# A minibinder against a CBS-domain protein

The target is a signal transduction protein with CBS domains from Candidatus Thermoplasmatota, possibly only one domain of it. The site takes in a short strand, the loops flanking it, and a helical stretch rich in tyrosine and glutamate.

Target sequence: MKKVRDIRNLITPNASVVYENASLSKIAEEMIKDPKTTAVYVIDENKKLKGVIPLDELIQYIYYEYIPQDYIMYHFPLVLSNDATAQDIMLPPVYVKDTDTITDAFKKMFKNRMKEVPVVDEDMHVIGDLNMLELIMAWLSSVKNAD

Starting minibinder, 94 residues: MEGLMIALARLPNGEGAVFLPKDKKNPELIKRFQRIVDRHRANPKLTVEVIEPETKEEVRRRLEELLEEVEREGADDNYSWELRRILERFLEEA

Folding the sequences together gives this model.
């Protein structure tokens, strides 16, 4: 029975994080730093996870006026600010733990429409990253090892 | 709370968006706000309402009414949670 700890270091070992007061520019810089990144995680001054910013949500916030009318998603308020920060745009914290099975992690990621989630410890500190690419790799390894 | 504006865009099923210009004296934010409102008004499936409340208490009351409407129409609990968190931070900072 494979666990999150068994796969999280295979492709995306490091989590992309910002503090709650990070600017949009800082969030964007973190998002584009590595092409495999699809989410940035928000932490407080004690480094505890407070929220998540998926790439899909960031781009919709920045380009909101250009979303085709039939595709606008109406599921949260939009706070307009010149000084928008990570805490203004983050979604509720979705996370997994090293001890979660990969099946349970997948269910949580799927339910919350997350392609990438933070891995946290018992104190809610971000200790790693789990990407759906790692779930694909685990499946690929199982197929290649089968007779 | 002079110049505070809130736009509410709703579908018949109760889903929708709330637009809050955080810096009410910033003309660039007001221009963006107006473009967003105009675009949503062009969608015949949406009901769009713009409110200009006079006080922080009036803002709180109207937004609490919105939360009640959203919850009554079966909106996802996460949307209600996010709306409350964002509005409370907005009211503290405004």
């Amino acid at each position: 029975m494979k666990k999150v700890r068994d796969i999280r270091n295979l492709i995306t070992p490091n989590a992309s994080v910002v503090y709650e007061n990070a600017s949009l520019s800082k969030i964007a810089e973190e998002m584009i730093k590595d092409p495999k990144t699809t989410a940035v995680y928000v932490i407080d001054e004690n480094k505890k996870l407070k929220g998540v910013i998926p790439l899909d949500e960031l781009i919709q916030y920045i380009y909101y006026e250009y979303i085709p009318q039939d595709y606008i998603m109406y599921h949260f308020p939009l706070v307009l600010s010149n000084d928008a920060t990570a805490q203004d745009i983050m979604l509720p914290p979705v996370y997994v733990k090293d001890t979660d099975t990969i099946t349970d992690a997948f269910k949580k990621m799927f339910k919350n429409r997350m392609k990438e989630v933070p891995v946290v410890d018992e104190d809610m500190h971000v200790i790693g990253d789990l990407n759906m690419l790692e779930l694909i790799m685990a499946w690929l390894s199982s197929v290649k090892n089968a007779d | 709370m002079e110049g505070l504006m809130i736009a509410l865009a709703r579908l018949p099923n109760g889903e929708g968006a709330v637009f809050l210009p955080k810096d009410k004296k910033n003309p660039e934010l007001i221009k963006r706000f107006q473009r967003i409102v105009d675009r949503h008004r062009a969608n015949p499936k949406l009901t769009v309402e713009v409110i200009e409340p006079e006080t922080k208490e009036e803002v709180r009351r109207r937004l609490e009414e919105l939360l009640e409407e959203v919850e009554r129409e079966g909106a996802d609990d996460n949307y209600s949670w996010e709306l409350r968190r964002i509005l409370e931070r907005f009211l503290e900072e405004a």

All structures and binding outcomes here come from computation, not measurement. Each mutant is built on, and compared with, the incumbent, the best design so far. Residues are the binder's unless assigned to the target.

## The second strand and the target's aromatic loop

With G16->P and V18->R, the binder is predicted to grip the target worse. Neither it nor the starting design can be placed reliably on the target, so contacts offer no explanation. Proline lacks a backbone NH and may unsettle this strand.

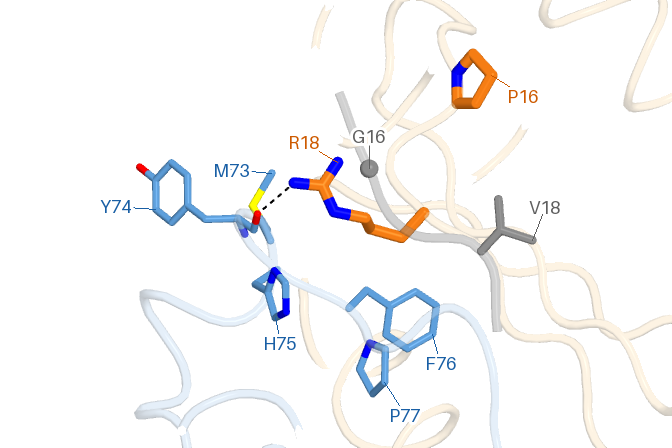
G16->P and V18->R with target M73, Y74, H75, F76 and P77; old side chains are gray, new ones orange and target residues blue. In every panel, a dashed line is a polar contact in that particular model; the discussion ignores those that don't recur across predictions.

Checked in silico, A17->H looks like an upgrade and becomes the incumbent. The binder now has a defined pose. From the second strand, H17 lies against target Y64, Y74 and L78, hydrogen-bonding to target Y64 and the backbone of target M73 and F76. A flat, polar ring plausibly suits this mix of aromatics and exposed backbone.

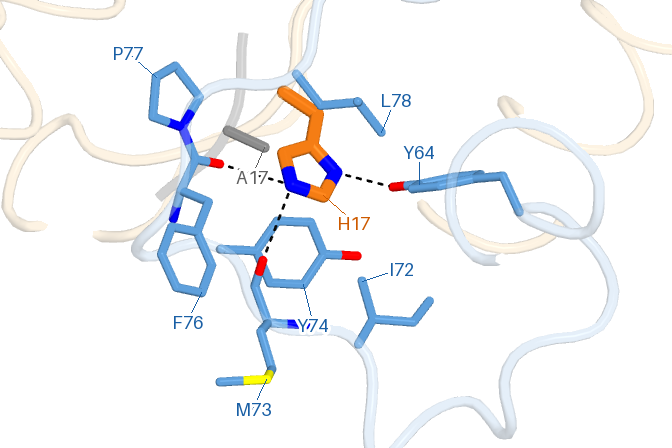
A17->H with target Y64, M73, Y74, F76 and L78.

The G16->L variant is expected to bind worse. G16 shares a backbone hydrogen bond with target Y74, whereas leucine leaves the pose uncertain. In this arrangement, a side chain may obstruct that close approach.

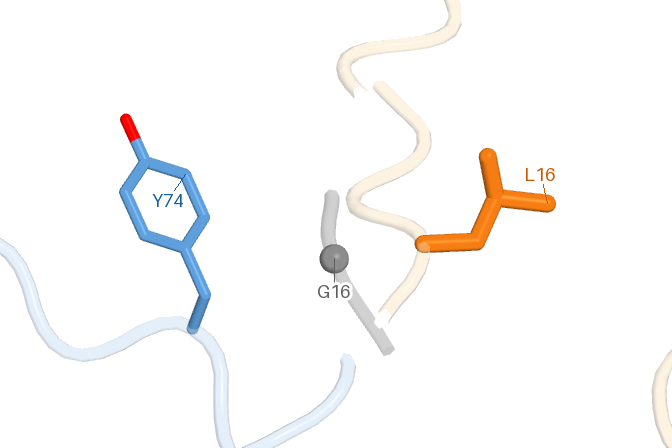
G16->L, superimposed on the earlier pose, with target Y74.

The model says G16->L with E82->R greatly strengthens the interface, and both are carried forward. L16 trades glycine's backbone bond for contact with target Y64 and Y74. In the third helix, where E82 meets only target P77, R82 forms a salt bridge with target E57, bonds to the backbone of target H75 and I89, and rests on target F76, P77 and L91. H17 leaves target Y64 and pairs its backbone with target L78. Since G16->L alone loses ground, E82->R makes the difference, perhaps by favoring a pose that accommodates leucine.

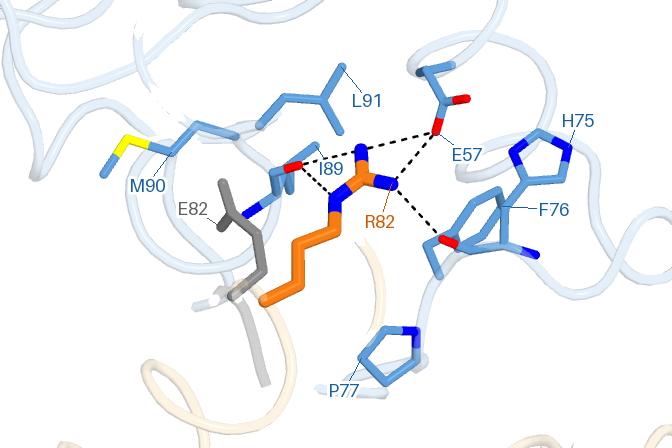
E82->R, with the old binder superimposed on the new pose, and target E57, H75, F76, P77, I89 and L91.

## The helices and the strand beside them

With R32->Y and R35->Y in the first helix, the predicted grip is far worse. Both arginines form salt bridges with target E65, and R32 also bonds to the backbone of target Y61 and I62. The tyrosines still touch target E65 but lose these polar links, suggesting that bulk cannot replace positive charge here.

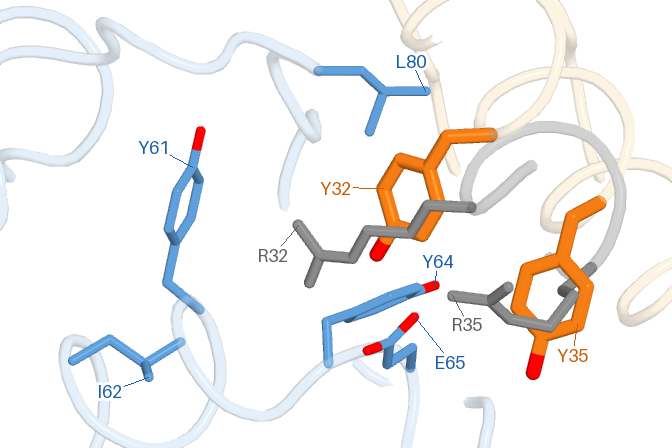
R32->Y and R35->Y with target Y61, I62, E65 and L80.

In silico, H40->L with R82->M looks like an improvement and takes over as incumbent. In the first helix, H40 hydrogen-bonds to target Y74, whereas L40 only grazes target I72. M82 gives up arginine's salt bridge and hydrogen bonds to settle among target F76, P77, I89 and L91. Flexible, nonpolar methionine seems suited to that patch, though neither substitution is tested alone.

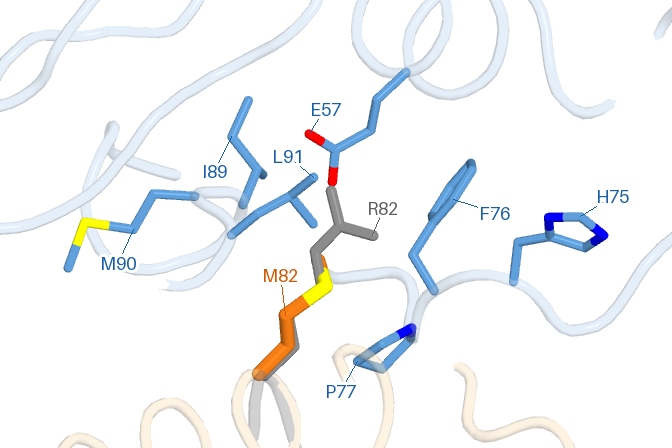
R82->M with target E57, F76, P77, I89 and L91.

The H17->S variant is predicted to bind far worse. Serine keeps the backbone bond to target L78, so direct contacts do not explain the drop. Elsewhere, L11, P21 and W81 lose touch with target Y74, S81 and P93, respectively, hinting that histidine helps seat the binder as a whole.

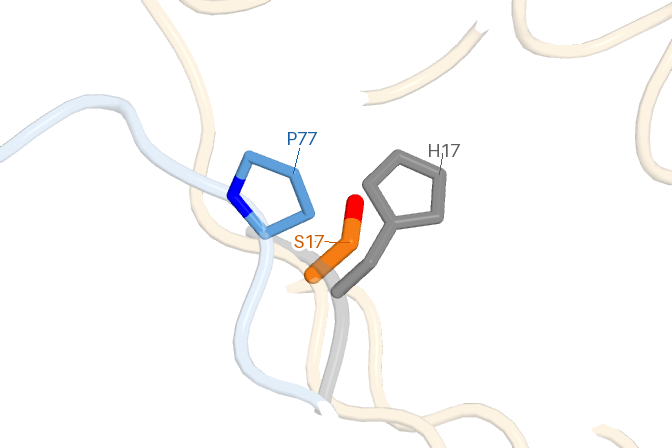
H17->S with target P77.

The model says R62->E with M82->R weakens the interface. Position 62, in the second helix, makes no lasting target contact either way. R82 regains the salt bridge to target E57, but P21 and W81 slip from target S81 and P93. The charge pair may not repay the cost of putting arginine in a hydrophobic patch, though an indirect effect of E62 remains possible.

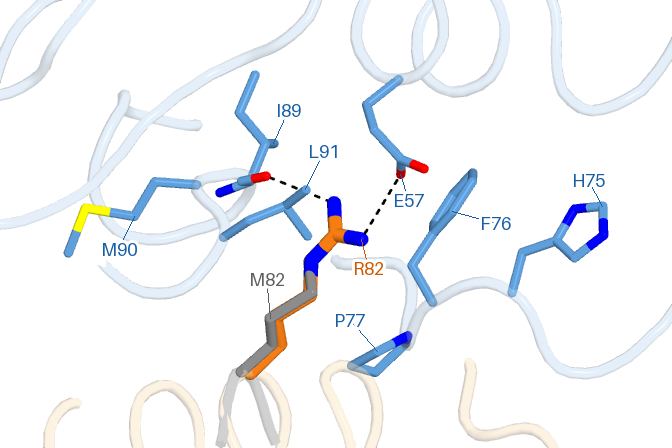
M82->R with target E57, F76, P77, I89 and L91.

With L29->I and R39->K in the first helix, the modelled grip is far worse. I29 keeps leucine's contacts with target L80 and S81 and adds target N82. K39 keeps arginine's hydrogen bonds but no longer reaches target I72, while L20 loses target L80. These modest changes do not readily explain so large a decline.

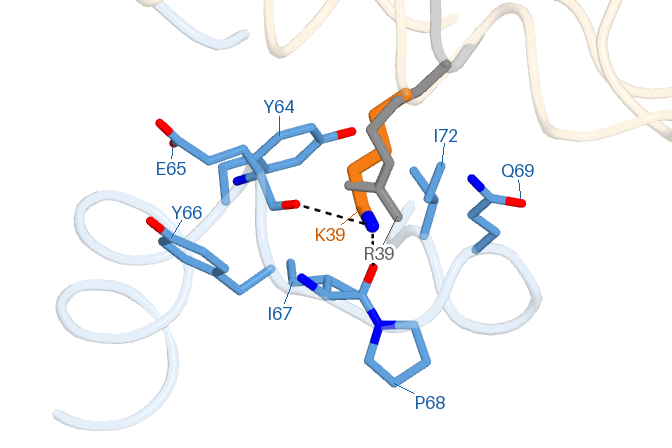
R39->K with target E65, I67, Q69 and I72.

Checked computationally, R39->H with L40->R looks like a large downgrade. H39 still bonds to the backbone of target E65 and I67 but loses target Q69 and I72. R40 leans on target Y64 and I72, more contact than leucine makes, and D76 gains a salt bridge with target R113. However, L16 loses target Y74, and H17 and V18 lose target L78, so a loosened strand may outweigh the gains.

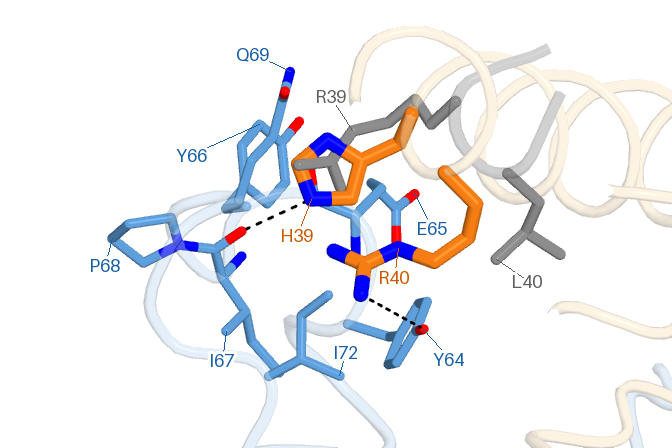
R39->H and L40->R with target Y64, E65, I67, Q69 and I72.

## The sheet and the target's loops

The variant with L11->F and K25->A is expected to bind better and becomes the incumbent. In the first strand, L11 touches only target Y74, while F11 spreads across target I72, M73 and Y74. In a loop, A25 brushes target N82, where lysine has no stable partner. The backbones of N13 and K24 gain bonds to target Y74 and N82, respectively. The broader ring is a plausible cause, but either substitution may contribute.

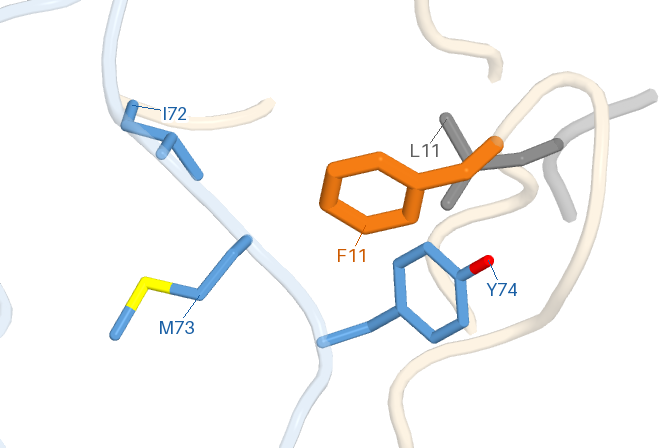
L11->F with target I72, M73 and Y74.

The model says L16->Y with F33->I greatly weakens the interface. I33, in the first helix, meets target L80 as phenylalanine does. Y16 keeps target Y74 but loses target Y64, and the backbone bonds from N13 to target Y74 and from H17 to target L78 disappear. Tyrosine may be too large to let the strand lie flush.

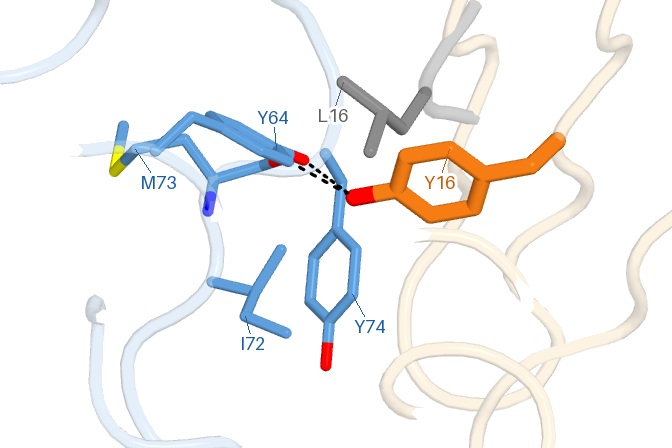
L16->Y, with the old binder superimposed on the new pose, and target Y64, I72, M73 and Y74.

With F19->L and L20->F, the predicted grip is about the same, and the incumbent stays. L19 loses side-chain contact with target V79 but keeps the backbone bonds to target L78 and L80; F20 covers target L80 as leucine does. Backbone pairing may matter more here than which hydrophobic side chain is present.

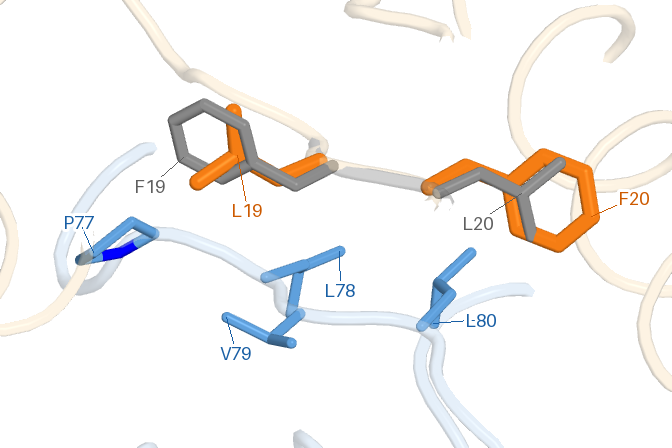
F19->L and L20->F with target L78, V79 and L80.

In silico, F11->G with H17->A looks like a downgrade. Glycine reduces the ring's coverage of target I72, M73 and Y74 to a glancing touch on target M73. A17 retains the backbone bond to target L78, but L16 loses target Y74. Reduced nonpolar coverage is a likely cost, though removing histidine may also matter.

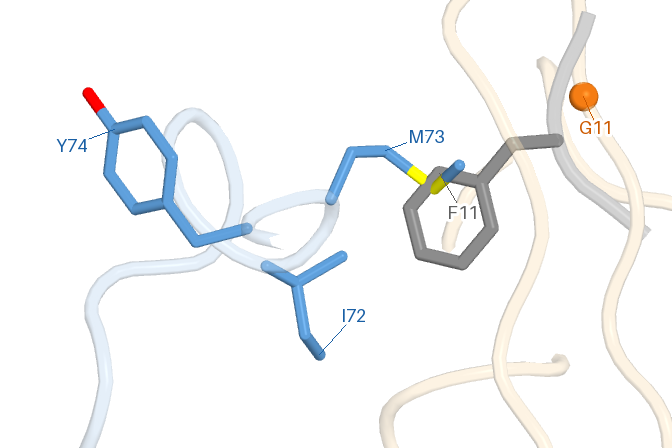
F11->G with target I72, M73 and Y74.

## The third helix and the strand edge

The variant with Y79->H and F90->G is predicted to bind worse. H79 keeps tyrosine's contacts along target Y74 to P77, while G90 loses phenylalanine's hold on target V79. Glycine may also destabilize the third helix, but the two substitutions' effects cannot be separated.

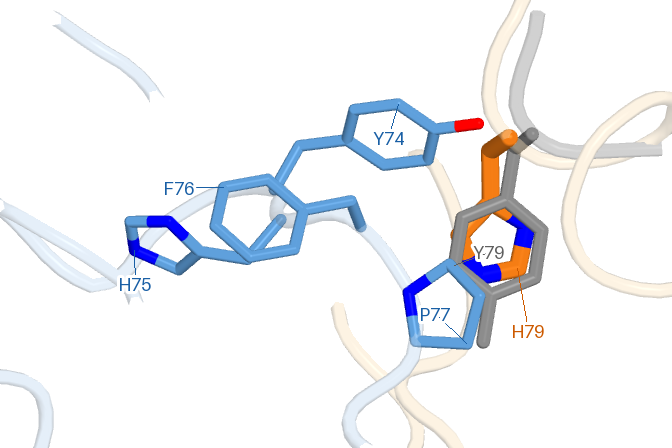
Y79->H with target Y74, H75, F76 and P77.

The model says M82->Y greatly weakens the interface. Tyrosine keeps most of methionine's neighbors and adds a bond to the backbone of target I89, but it loses target M90, and W81 parts from target P93. A rigid ring probably conforms to this patch less well than a flexible, nonpolar chain.

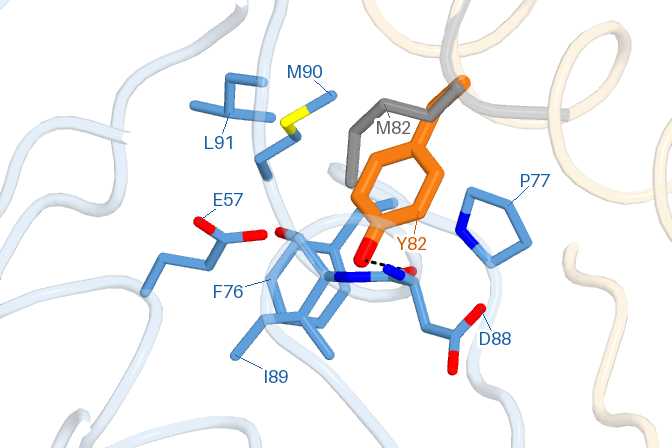
M82->Y with target F76, P77, I89, M90 and L91.

With N78->D and M82->R, the computed grip is far worse. D78 adds target L91 to asparagine's contact with target P92. R82 again pairs with target E57 but loses target M90, and W81 again leaves target P93. This fits a preference for methionine, although aspartate's share is unknown.

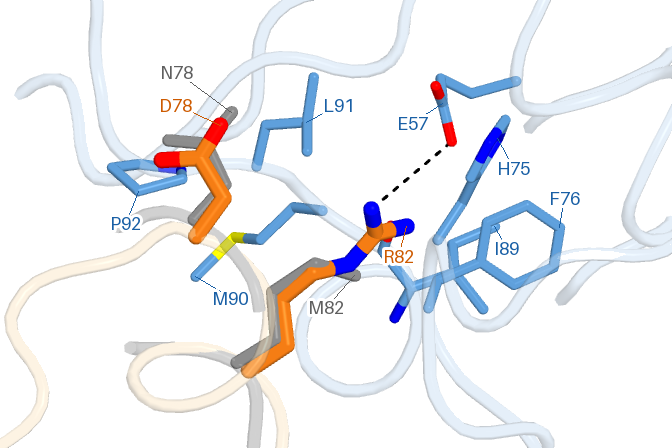
N78->D and M82->R with target E57, I89, M90, L91 and P92.

Checked in silico, L16->I with P21->L looks like a large downgrade. I16 loses leucine's hold on target Y64 and Y74, and L21 exchanges proline's contact with target S81 for a faint one with target L80. The backbone bond to target L78 moves from H17 to V18, suggesting that the second strand slips out of register.

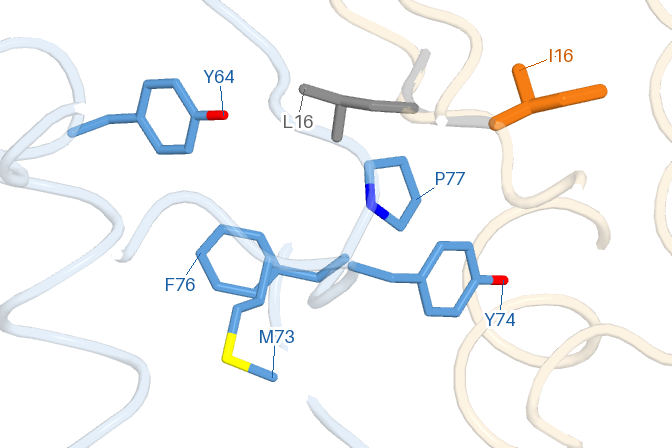
L16->I with target Y64, M73, Y74, F76 and P77.

## The whole interface

The best design overall carries L11->F, G16->L, A17->H, K25->A, H40->L and E82->M. It is predicted to bind far better than the start, with a confidently modelled interface.

Final sequence: MEGLMIALARFPNGELHVFLPKDKANPELIKRFQRIVDRLRANPKLTVEVIEPETKEEVRRRLEELLEEVEREGADDNYSWMLRRILERFLEEA

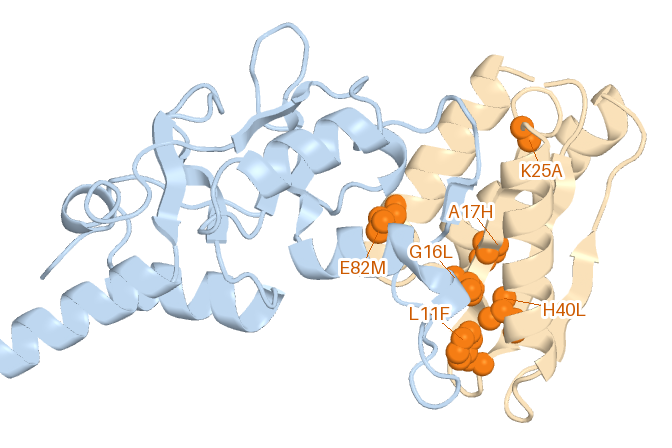
The final complex, with the target pale blue, the binder pale orange and side chains that differ from the start as orange spheres.

The predictions favor a binder whose backbone at positions 17 and 19 pairs with target L78 and L80. Histidine is preferred at 17, while 19 and 20 tolerate a swap of hydrophobic side chains. Around target Y74, the favored combination is a broad aromatic at 11 and leucine at 16, the latter succeeding only once E82 is replaced.

On the first helix, the predictions favor arginines at 32, 35 and 39, facing target E65 and nearby backbone. On the third, they favor flexible, nonpolar methionine at 82 against target F76, P77 and I89 to L91, flanked by aromatics at 79, 81 and 90.

They disfavor serine at 17 and tyrosine at 82. On the weaker evidence of paired substitutions, they also disfavor tyrosine or isoleucine at 16, glycine in place of contacting aromatics, and trading methionine for arginine at 82. An added salt bridge or hydrogen bond is not expected to rescue a design that loses strand pairing or nonpolar fit.